The binder covered a largely hydrophobic surface on an AraC family transcriptional regulator from Pedobacter frigoris. This surface ran from a set of strands, across a loop, to a group of helices bearing a few charged side chains.

Target sequence: MTMVAIEYMTIGSIPIKTGKIGVFEGAYLPPDLQTFLRLRDAIEQHFRVNRHPDYYLCTFGYTKKQMSALCRLYANKTLYELIQDRIHEEALKLLTQTTLSVAQVSYELGISSPSWFIKCFKKRTGMRPRQFRKNAGM

The starting design was a 66-residue minibinder: SHEEALAGLAPQFISARAQLKEAQAKKSRGARRRVRRLRKLIASLVEQMIEQLKQIEIARARSNNQ

Computed backbone of the complex, before any changes:
């Protein structure tokens, strides 16, 4: 019996089939979409530690121009924005689903300066993290 | 089903990509407005496809554990 190699990629730790036998019911995933999906997974796995775009550029062997085109096409965003969006999404989760202090939330996100975290959070949401938590019914 | 939802998204994605290519070849104000809308549409479709793929794999993992 001969086993056919099945190509997989992971989205948030969940493997999916790629290539000619993709999840698109016989449709072939375009190679650049496959790369974008792998990028999204890499961000999911590493956003707490690898927050600078350069890590992802080097990991994927892409120029800034190639990566910008990819992210603009499939997310209408820059790579930096994708990374920051994921960090922010996690911040919202930690603020509403845990009792961690604001400083502890910052450290959990890999941000060494709680003051910087507060500033960035306020810039994105219009309010400080403590206020956001209070408004979410804490 | 999640497979049915994904199957419905794929043709829309392929069509939107083709339409984006056509709009990008033109240089009118209408074409630039359409490019902006199509980029948002493509991004939204990709997010929806990612979500369906996640749900399909979750369902497969549950089935394999039984």
């Amino acid at each position: 019996m001969t086993m056919v190699a099945i190509e997989y990629m992971t989205i948030g730790s969940i493997p999916i089939k790629t290539g000619k036998i993709g999840v698109f019911e016989g449709a072939y995933l375009p190679p650049d979409l496959q790369t974008f999906l792998r990028l999204r997974d890499a961000i999911e796995q590493h956003f707490r530690v690898n927050r600078h775009p350069d890590y992802y550029l080097c990991t994927f062997g892409y120029t800034k121009k190639q990566m910008s085109a990819l992210c603009r096409l499939y997310a209408n965003k820059t790579l930096y924005e994708l990374i920051q969006d994921r960090i922010h999404e996690e911040a919202l989760k930690l603020l509403t689903q845990t009792t961690l202090s604001v400083a502890q939330v910052s450290y959990e996100l890999g941000i060494s300066s709680p003051s910087w975290f507060i500033k960035c959070f306020k810039k994105r949401t219009g309010m400080r993290p403590r206020q956001f938590r209070k408004n979410a019914g804490m | 089903s999640h497979e049915e939802a994904l199957a419905g998204l794929a043709p829309q994605f392929i069509s939107a990509r083709a339409q984006l290519k056509e709009a990008q070849a033109k240089k009118s104000r209408g074409a630039r407005r359409r490019v902006r809308r199509l980029r948002k549409l493509i991004a939204s479709l990709v997010e929806q496809m990612i979500e369906q793929l996640k749900q399909i794999e979750i369902a497969r993992a549950r089935s394999n554990n039984q």

Its first helix laid Phe13 and Arg17 against the target's Pro30 and Tyr74. Its second helix ran Ile42, Val46, Ile50 and Leu53 from the target's Leu73 to its Ile16. Every structure and outcome here reflects a prediction model's view of the interface, and none was measured in a laboratory. Each step applied mutations to the binder and was compared with the working design, the best one up to that point.

Step 1 made R17N, M49F and I50V, and came out far behind in the prediction. Asn17 lost arginine's hydrogen bond to the target's Tyr74, while Val50 kept the target's Arg40 but let go of Ile11 and Leu37. Phe49 added the target's Leu29, which apparently could not compensate for two shortened side chains.

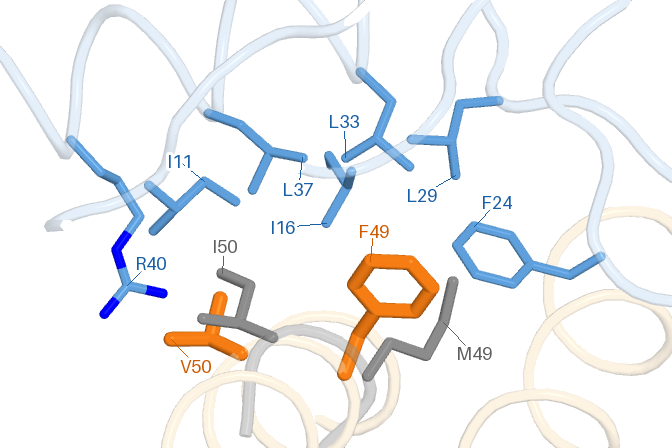
I50V and M49F near the target's Phe24, Leu29, Leu37 and Arg40, with old side chains gray, new ones orange and target residues blue. The close-ups each come from a single predicted structure, whose polar contacts are dashed; some don't hold up in repeat predictions, and the text doesn't count them.

With F13Y, K40T and E57T in step 2, the modelled interface deteriorated sharply. Phe13 had lain against the target's Pro30, Leu33 and Tyr74, and Glu57 against its Ile14 and Pro15. The mutant could not be placed reliably, so there were no new contacts to explain the loss.

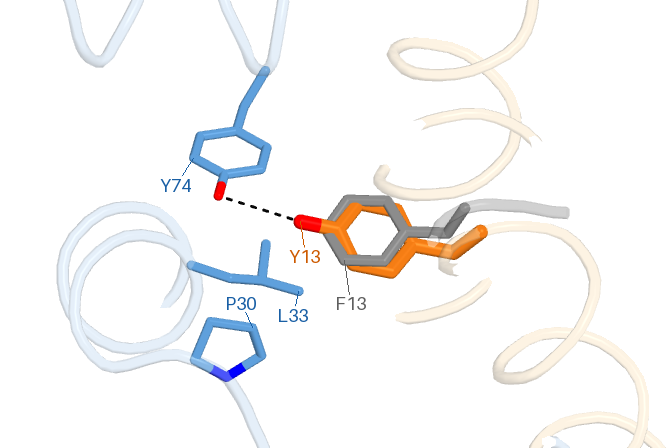
F13Y with the target's Pro30, Leu33 and Tyr74.

Step 3, with R17K, L53N and R60E, was far less likely to bind, by the model. Lys17 kept the hydrogen bond to the target's Tyr74 and formed a salt bridge with Asp32, but left Pro30. Polar Asn53 gave up leucine's hydrophobic contact with the target's Ile16, a plausible cost. Position 60 had no steady partner before or after.

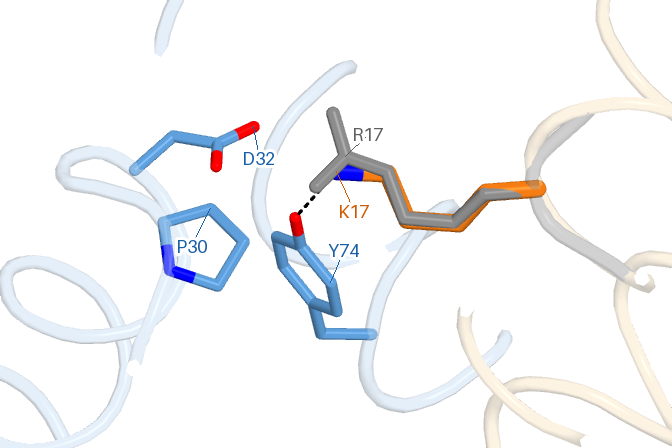
R17K with the target's Pro30, Asp32 and Tyr74, the old binder overlaid on the new pose.

Step 4 introduced R39W, V46M and I58W and gave a much poorer predicted binder. Val46 had nestled among the target's Leu33, Phe36 and Tyr74, where methionine may have been too long. With no dependable placement and two new tryptophans as well, the cause remained uncertain.

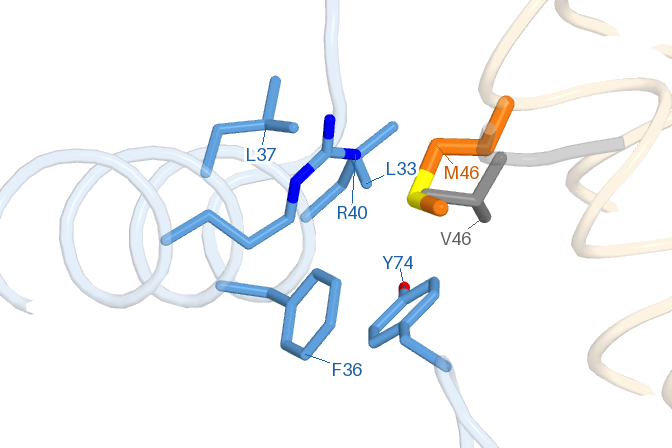
V46M among the target's Leu33, Phe36 and Tyr74.

Step 5 combined I14L, S15V and E57K, and the modelled interface improved. The binder's Ile14 had lacked a steady partner, whereas Leu14 reached the target's Phe24 and Leu29. Val15 made no steady contact, and Lys57 kept the target's Ile14 while releasing Pro15. As the binder resettled, its Leu6 met the target's Ile16 and its Pro11 met Phe24. Broader hydrophobic coverage probably helped, and all three mutations entered the working design.

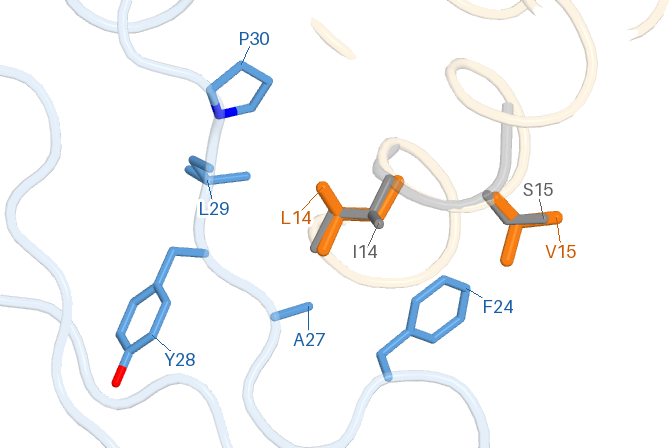
I14L and S15V near the target's Phe24, Leu29 and Pro30, the old binder overlaid on the new pose.

In step 6, F13Y, L20I and R60G were expected to reduce affinity greatly. Tyr13 gained a hydrogen bond to the target's Tyr74 but lost Leu29, and Ile20 moved against the target's Leu73. Gly60 surrendered a hydrogen bond that arginine had been making to the target's Pro15 backbone. The binder's Pro11 and Leu14 also lost loop contacts, which may have outweighed the gains.

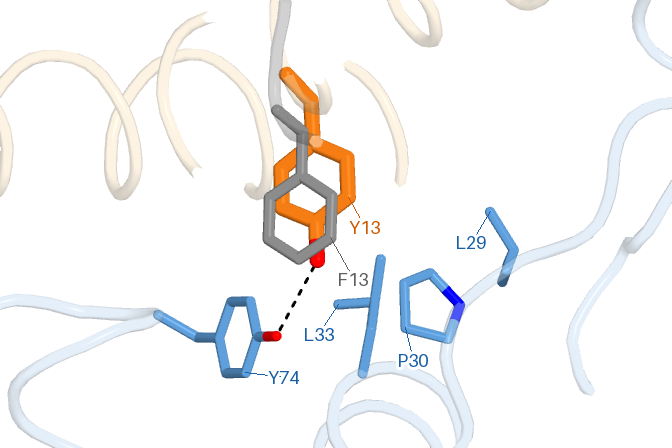
F13Y beside the target's Leu29, Pro30, Leu33 and Tyr74.

Step 7 tried P11K, R39N and K57P and fell far behind in the prediction. Asn39 removed a positive charge from beside the target's Arg72, ordinarily a relief. However, Lys11 left the target's Phe24, Pro57 left its Ile14, and the binder's Leu6 slipped off the strands. Proline lacks the backbone hydrogen that a helix needs, so it may have distorted the second helix.

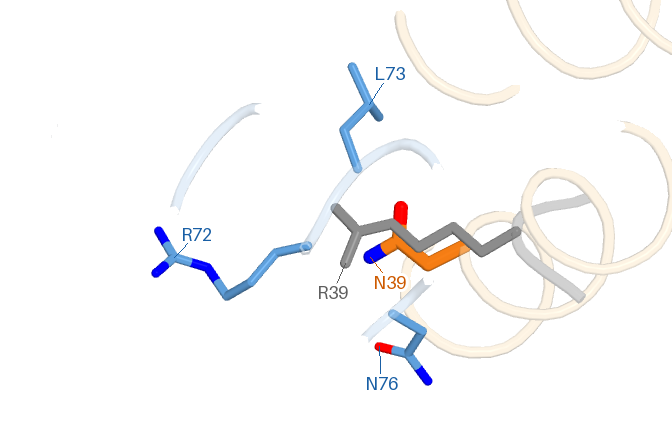
R39N near the target's Arg72, Leu73 and Asn76.

The pairing of P11E and K57P in step 8 made a poorer predicted binder. Both positions lost their target partners, Phe24 and Ile14 respectively, and the binder's Leu6 again withdrew from the strands. The repeated pattern cast suspicion on the shared proline, although it was never tested alone.

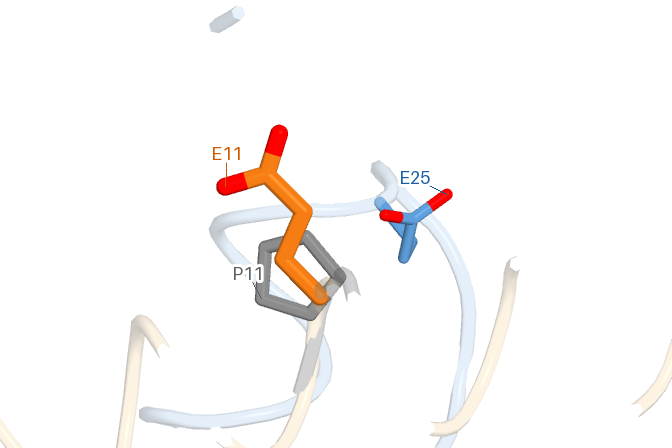
P11E near the target's Glu25, the old binder overlaid on the new pose.

After F13W, R39L and K40R in step 9, the modelled interface deteriorated greatly. Trp13 held the target's Pro30, Leu33 and Tyr74, but both it and the binder's Leu14 lost the target's Leu29, perhaps because the larger ring crowded the loop. Leu39 moved from the target's Arg72 to Asn76, which position 40 still only grazed.

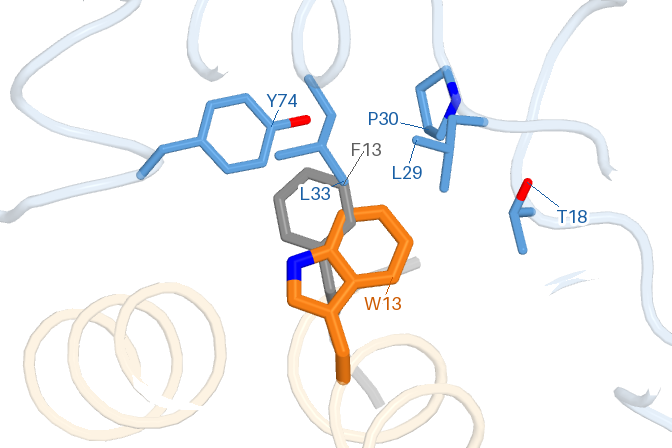
F13W with the target's Leu29, Pro30, Leu33 and Tyr74.

Step 10 brought A7L, L20F and E47L, and came out about level in the prediction. Leu7 added the target's Ile16 to alanine's contact with Thr18, and Phe20 leaned on the target's Leu73. Leu47 gave up the salt bridge to the target's Arg40. Either gains and losses cancelled or none mattered much, and the working design stayed unchanged.

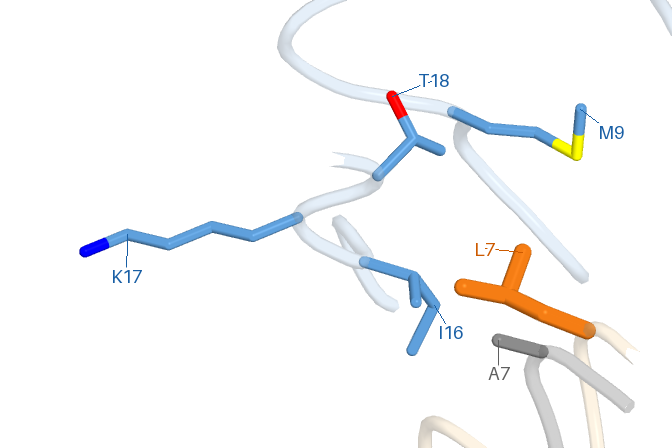
A7L beside the target's Ile16 and Thr18.

In step 11, F13L and S63A were expected to enhance affinity. Leu13 kept only the target's Leu33, giving up Leu29, Pro30 and Tyr74. Its neighbours took up the space: Leu14 moved from the target's Leu29 to Pro30, and Arg17 settled against the target's Tyr74. Position 63 had no steady contact either way, suggesting that the smaller side chain at 13 let the helix fit better. Both mutations were carried forward.

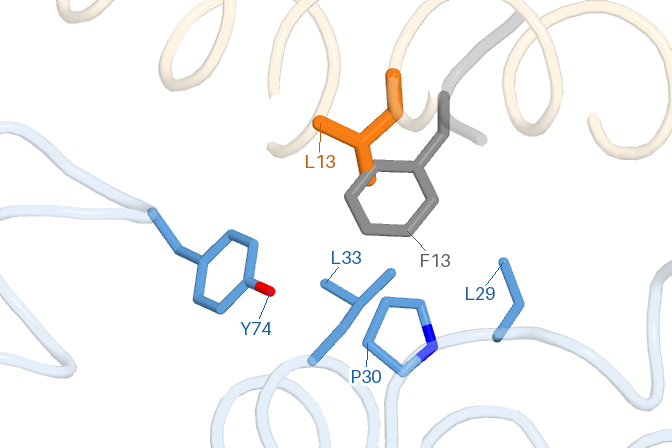
F13L with the target's Leu29, Pro30, Leu33 and Tyr74.

Step 12 restored three starting residues through L13F, L14I and K57E, and was far less likely to bind, by the model. Phe13 regained the target's Pro30 and Tyr74, but the binder's Ile14 and Glu57 had no steady partners, and its Arg17 no longer rested against Tyr74. The ring's extra contacts seemed a poor exchange for those lost around it.

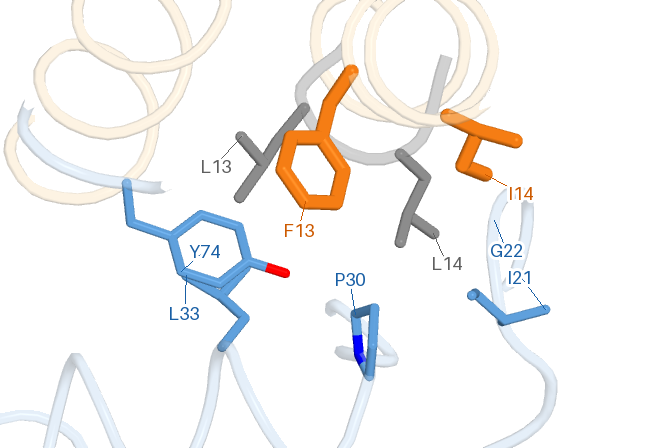
L13F and L14I near the target's Pro30, Leu33 and Tyr74.

Step 13 made A10G, P11E and R60K, leaving predicted binding about the same. Positions 10 and 11 both left the target's Phe24, and Lys60 lost the hydrogen bond to its Pro15 backbone. New contacts from the binder's Leu13 to the target's Tyr74, and from Met49 to the target's Leu33, may have compensated. The mutations were not kept, but tolerance of Glu11 here pointed further toward Pro57 in step 8.

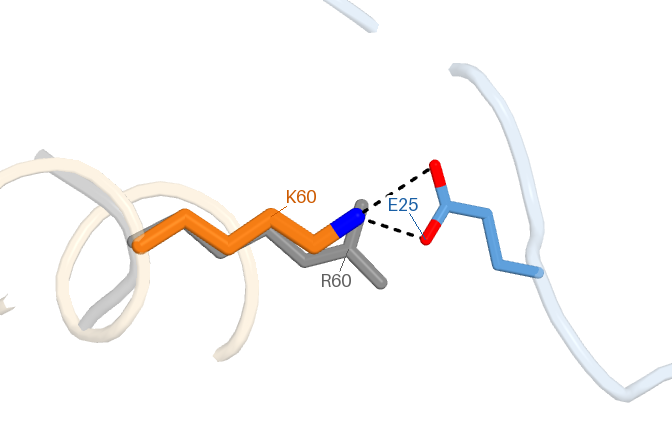
R60K near the target's Glu25, the old binder overlaid on the new pose.

R17E, I42R and E47F, in step 14, produced a much poorer predicted binder. The model found no trustworthy arrangement, leaving only the old contacts as clues. Arg17 had by then formed a salt bridge with the target's Asp32, which glutamate would be expected to repel. Arg42 put a charge where isoleucine had covered the target's Leu73 and Tyr74, and Phe47 could not pair with the target's Arg40.

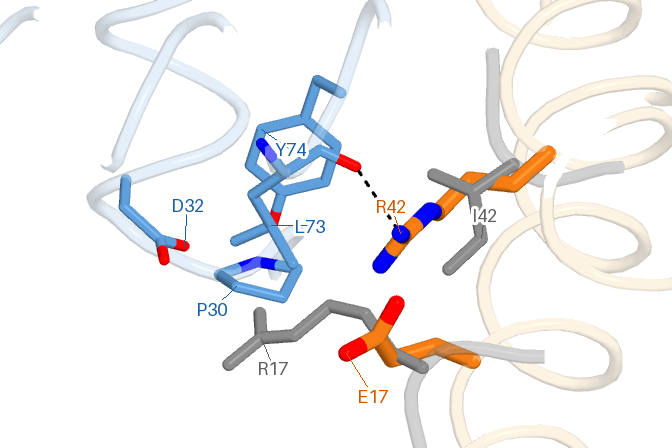
R17E and I42R with the target's Pro30, Asp32, Leu73 and Tyr74.

Step 15, with L20F and A43V, came out behind in the prediction. Phe20 again met the target's Leu73, and Val43 added the target's Asn76 to Ala75. Yet the binder moved, and its Leu6 and Ala10 lost contacts with the strands and loop. Since Phe20 had been tolerated in step 10, the bulkier valine was the likelier cause.

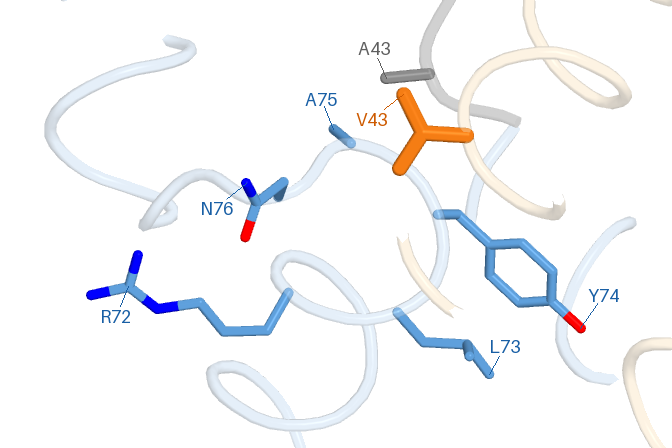
A43V beside the target's Ala75 and Asn76.

With A7W, P11L and I42L in step 16, the modelled interface held steady. Where alanine had merely brushed the target's Phe24, Trp7 spread over Met9, Ile11, Ile16 and Thr18 and hydrogen-bonded to the Lys17 backbone. Leu11 and Leu42 preserved their predecessors' contacts. The contacts did not explain why the added coverage brought no gain, and the working design was retained.

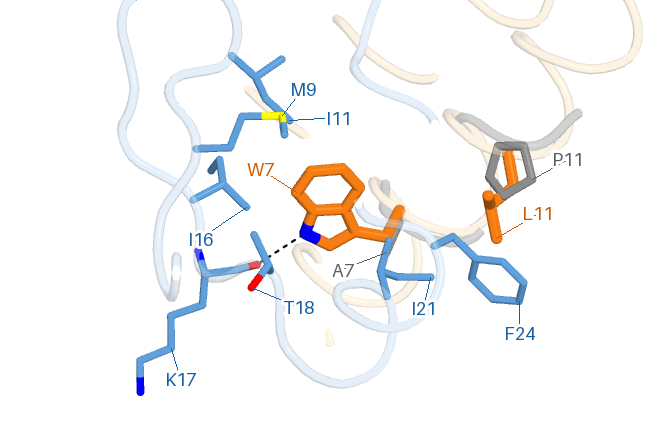
A7W and P11L with the target's Met9, Ile11, Ile16, Lys17, Thr18 and Phe24.

Step 17 combined A7L, L13F and R60I and was less likely to bind, by the model. Leu7 found no steady partner, and Ile60 could not replace the hydrogen bond to the target's Pro15. Phe13 reclaimed the target's Pro30 and Tyr74 while the binder's Arg17 again lost its packing against Tyr74, suggesting that the two side chains competed for space.

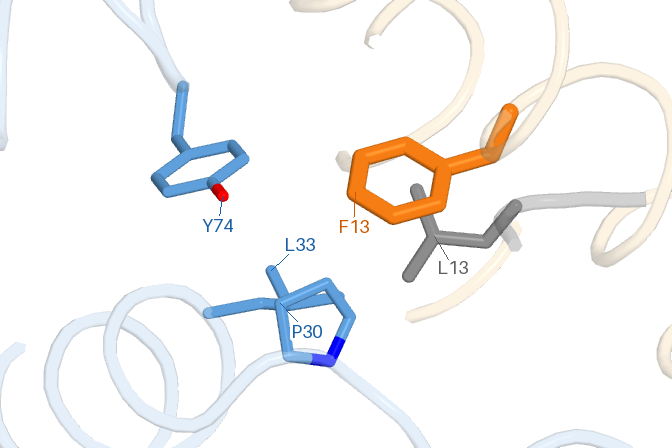
L13F with the target's Pro30, Leu33 and Tyr74.

In step 18, L6G and I42Y were expected to reduce affinity substantially. Gly6 abandoned the target's Met9, Ile11 and Ile16, while Tyr42 kept the target's Leu73 and Tyr74. The binder repositioned, and its Pro11, Leu13 and Leu14 all lost contacts. A missing hydrophobic anchor, an oversized ring, or both could have been responsible.

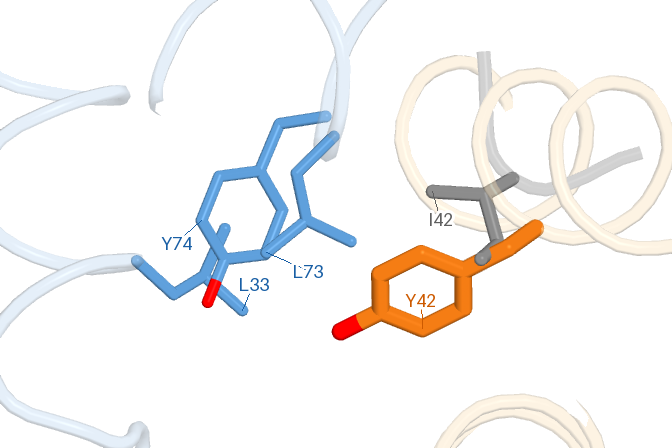
I42Y near the target's Leu33, Leu73 and Tyr74.

The best design overall came from step 11 and carried F13L, I14L, S15V, E57K and S63A. It came out far ahead of the starting design in the prediction, with a confidently modelled interface.

Final sequence: SHEEALAGLAPQLLVARAQLKEAQAKKSRGARRRVRRLRKLIASLVEQMIEQLKQIKIARARANNQ

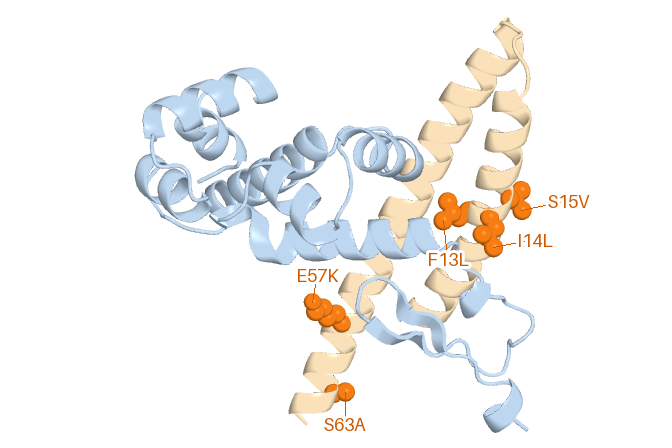
The final complex, with the target pale blue, the binder pale orange and side chains that differ from the start as orange spheres.

Since mutations always came in groups, preferences at single positions remained inferences. On the first helix, the predictions favored Leu6 against the target's strands, Leu13 against its Leu33 and Leu14 against its Pro30. They also favored Arg17, which could cover the target's Pro30 and Tyr74, hydrogen-bond to that tyrosine and pair with Asp32.

On the second helix, they favored aliphatic side chains: isoleucine or leucine at 42 for the target's Leu73 and Tyr74, Ala43 for its Ala75, Val46 for its Phe36, Ile50 for its Leu37 and Leu53 for its Ile11 and Ile16. Lys57 suited the target's Ile14. The polar contacts of the binder's Glu47 and Arg60 appeared less essential, and positions 7, 10 and 11 allowed some variation.

The predictions argued against aromatic rings at 13, replacement of Arg17, glycine at 6, proline at 57, arginine or tyrosine at 42, and smaller side chains at 50 or 53. Overall, they favored moderately sized hydrophobic residues that let both helices sit against the target together, over large ones that added contacts at their neighbours' expense.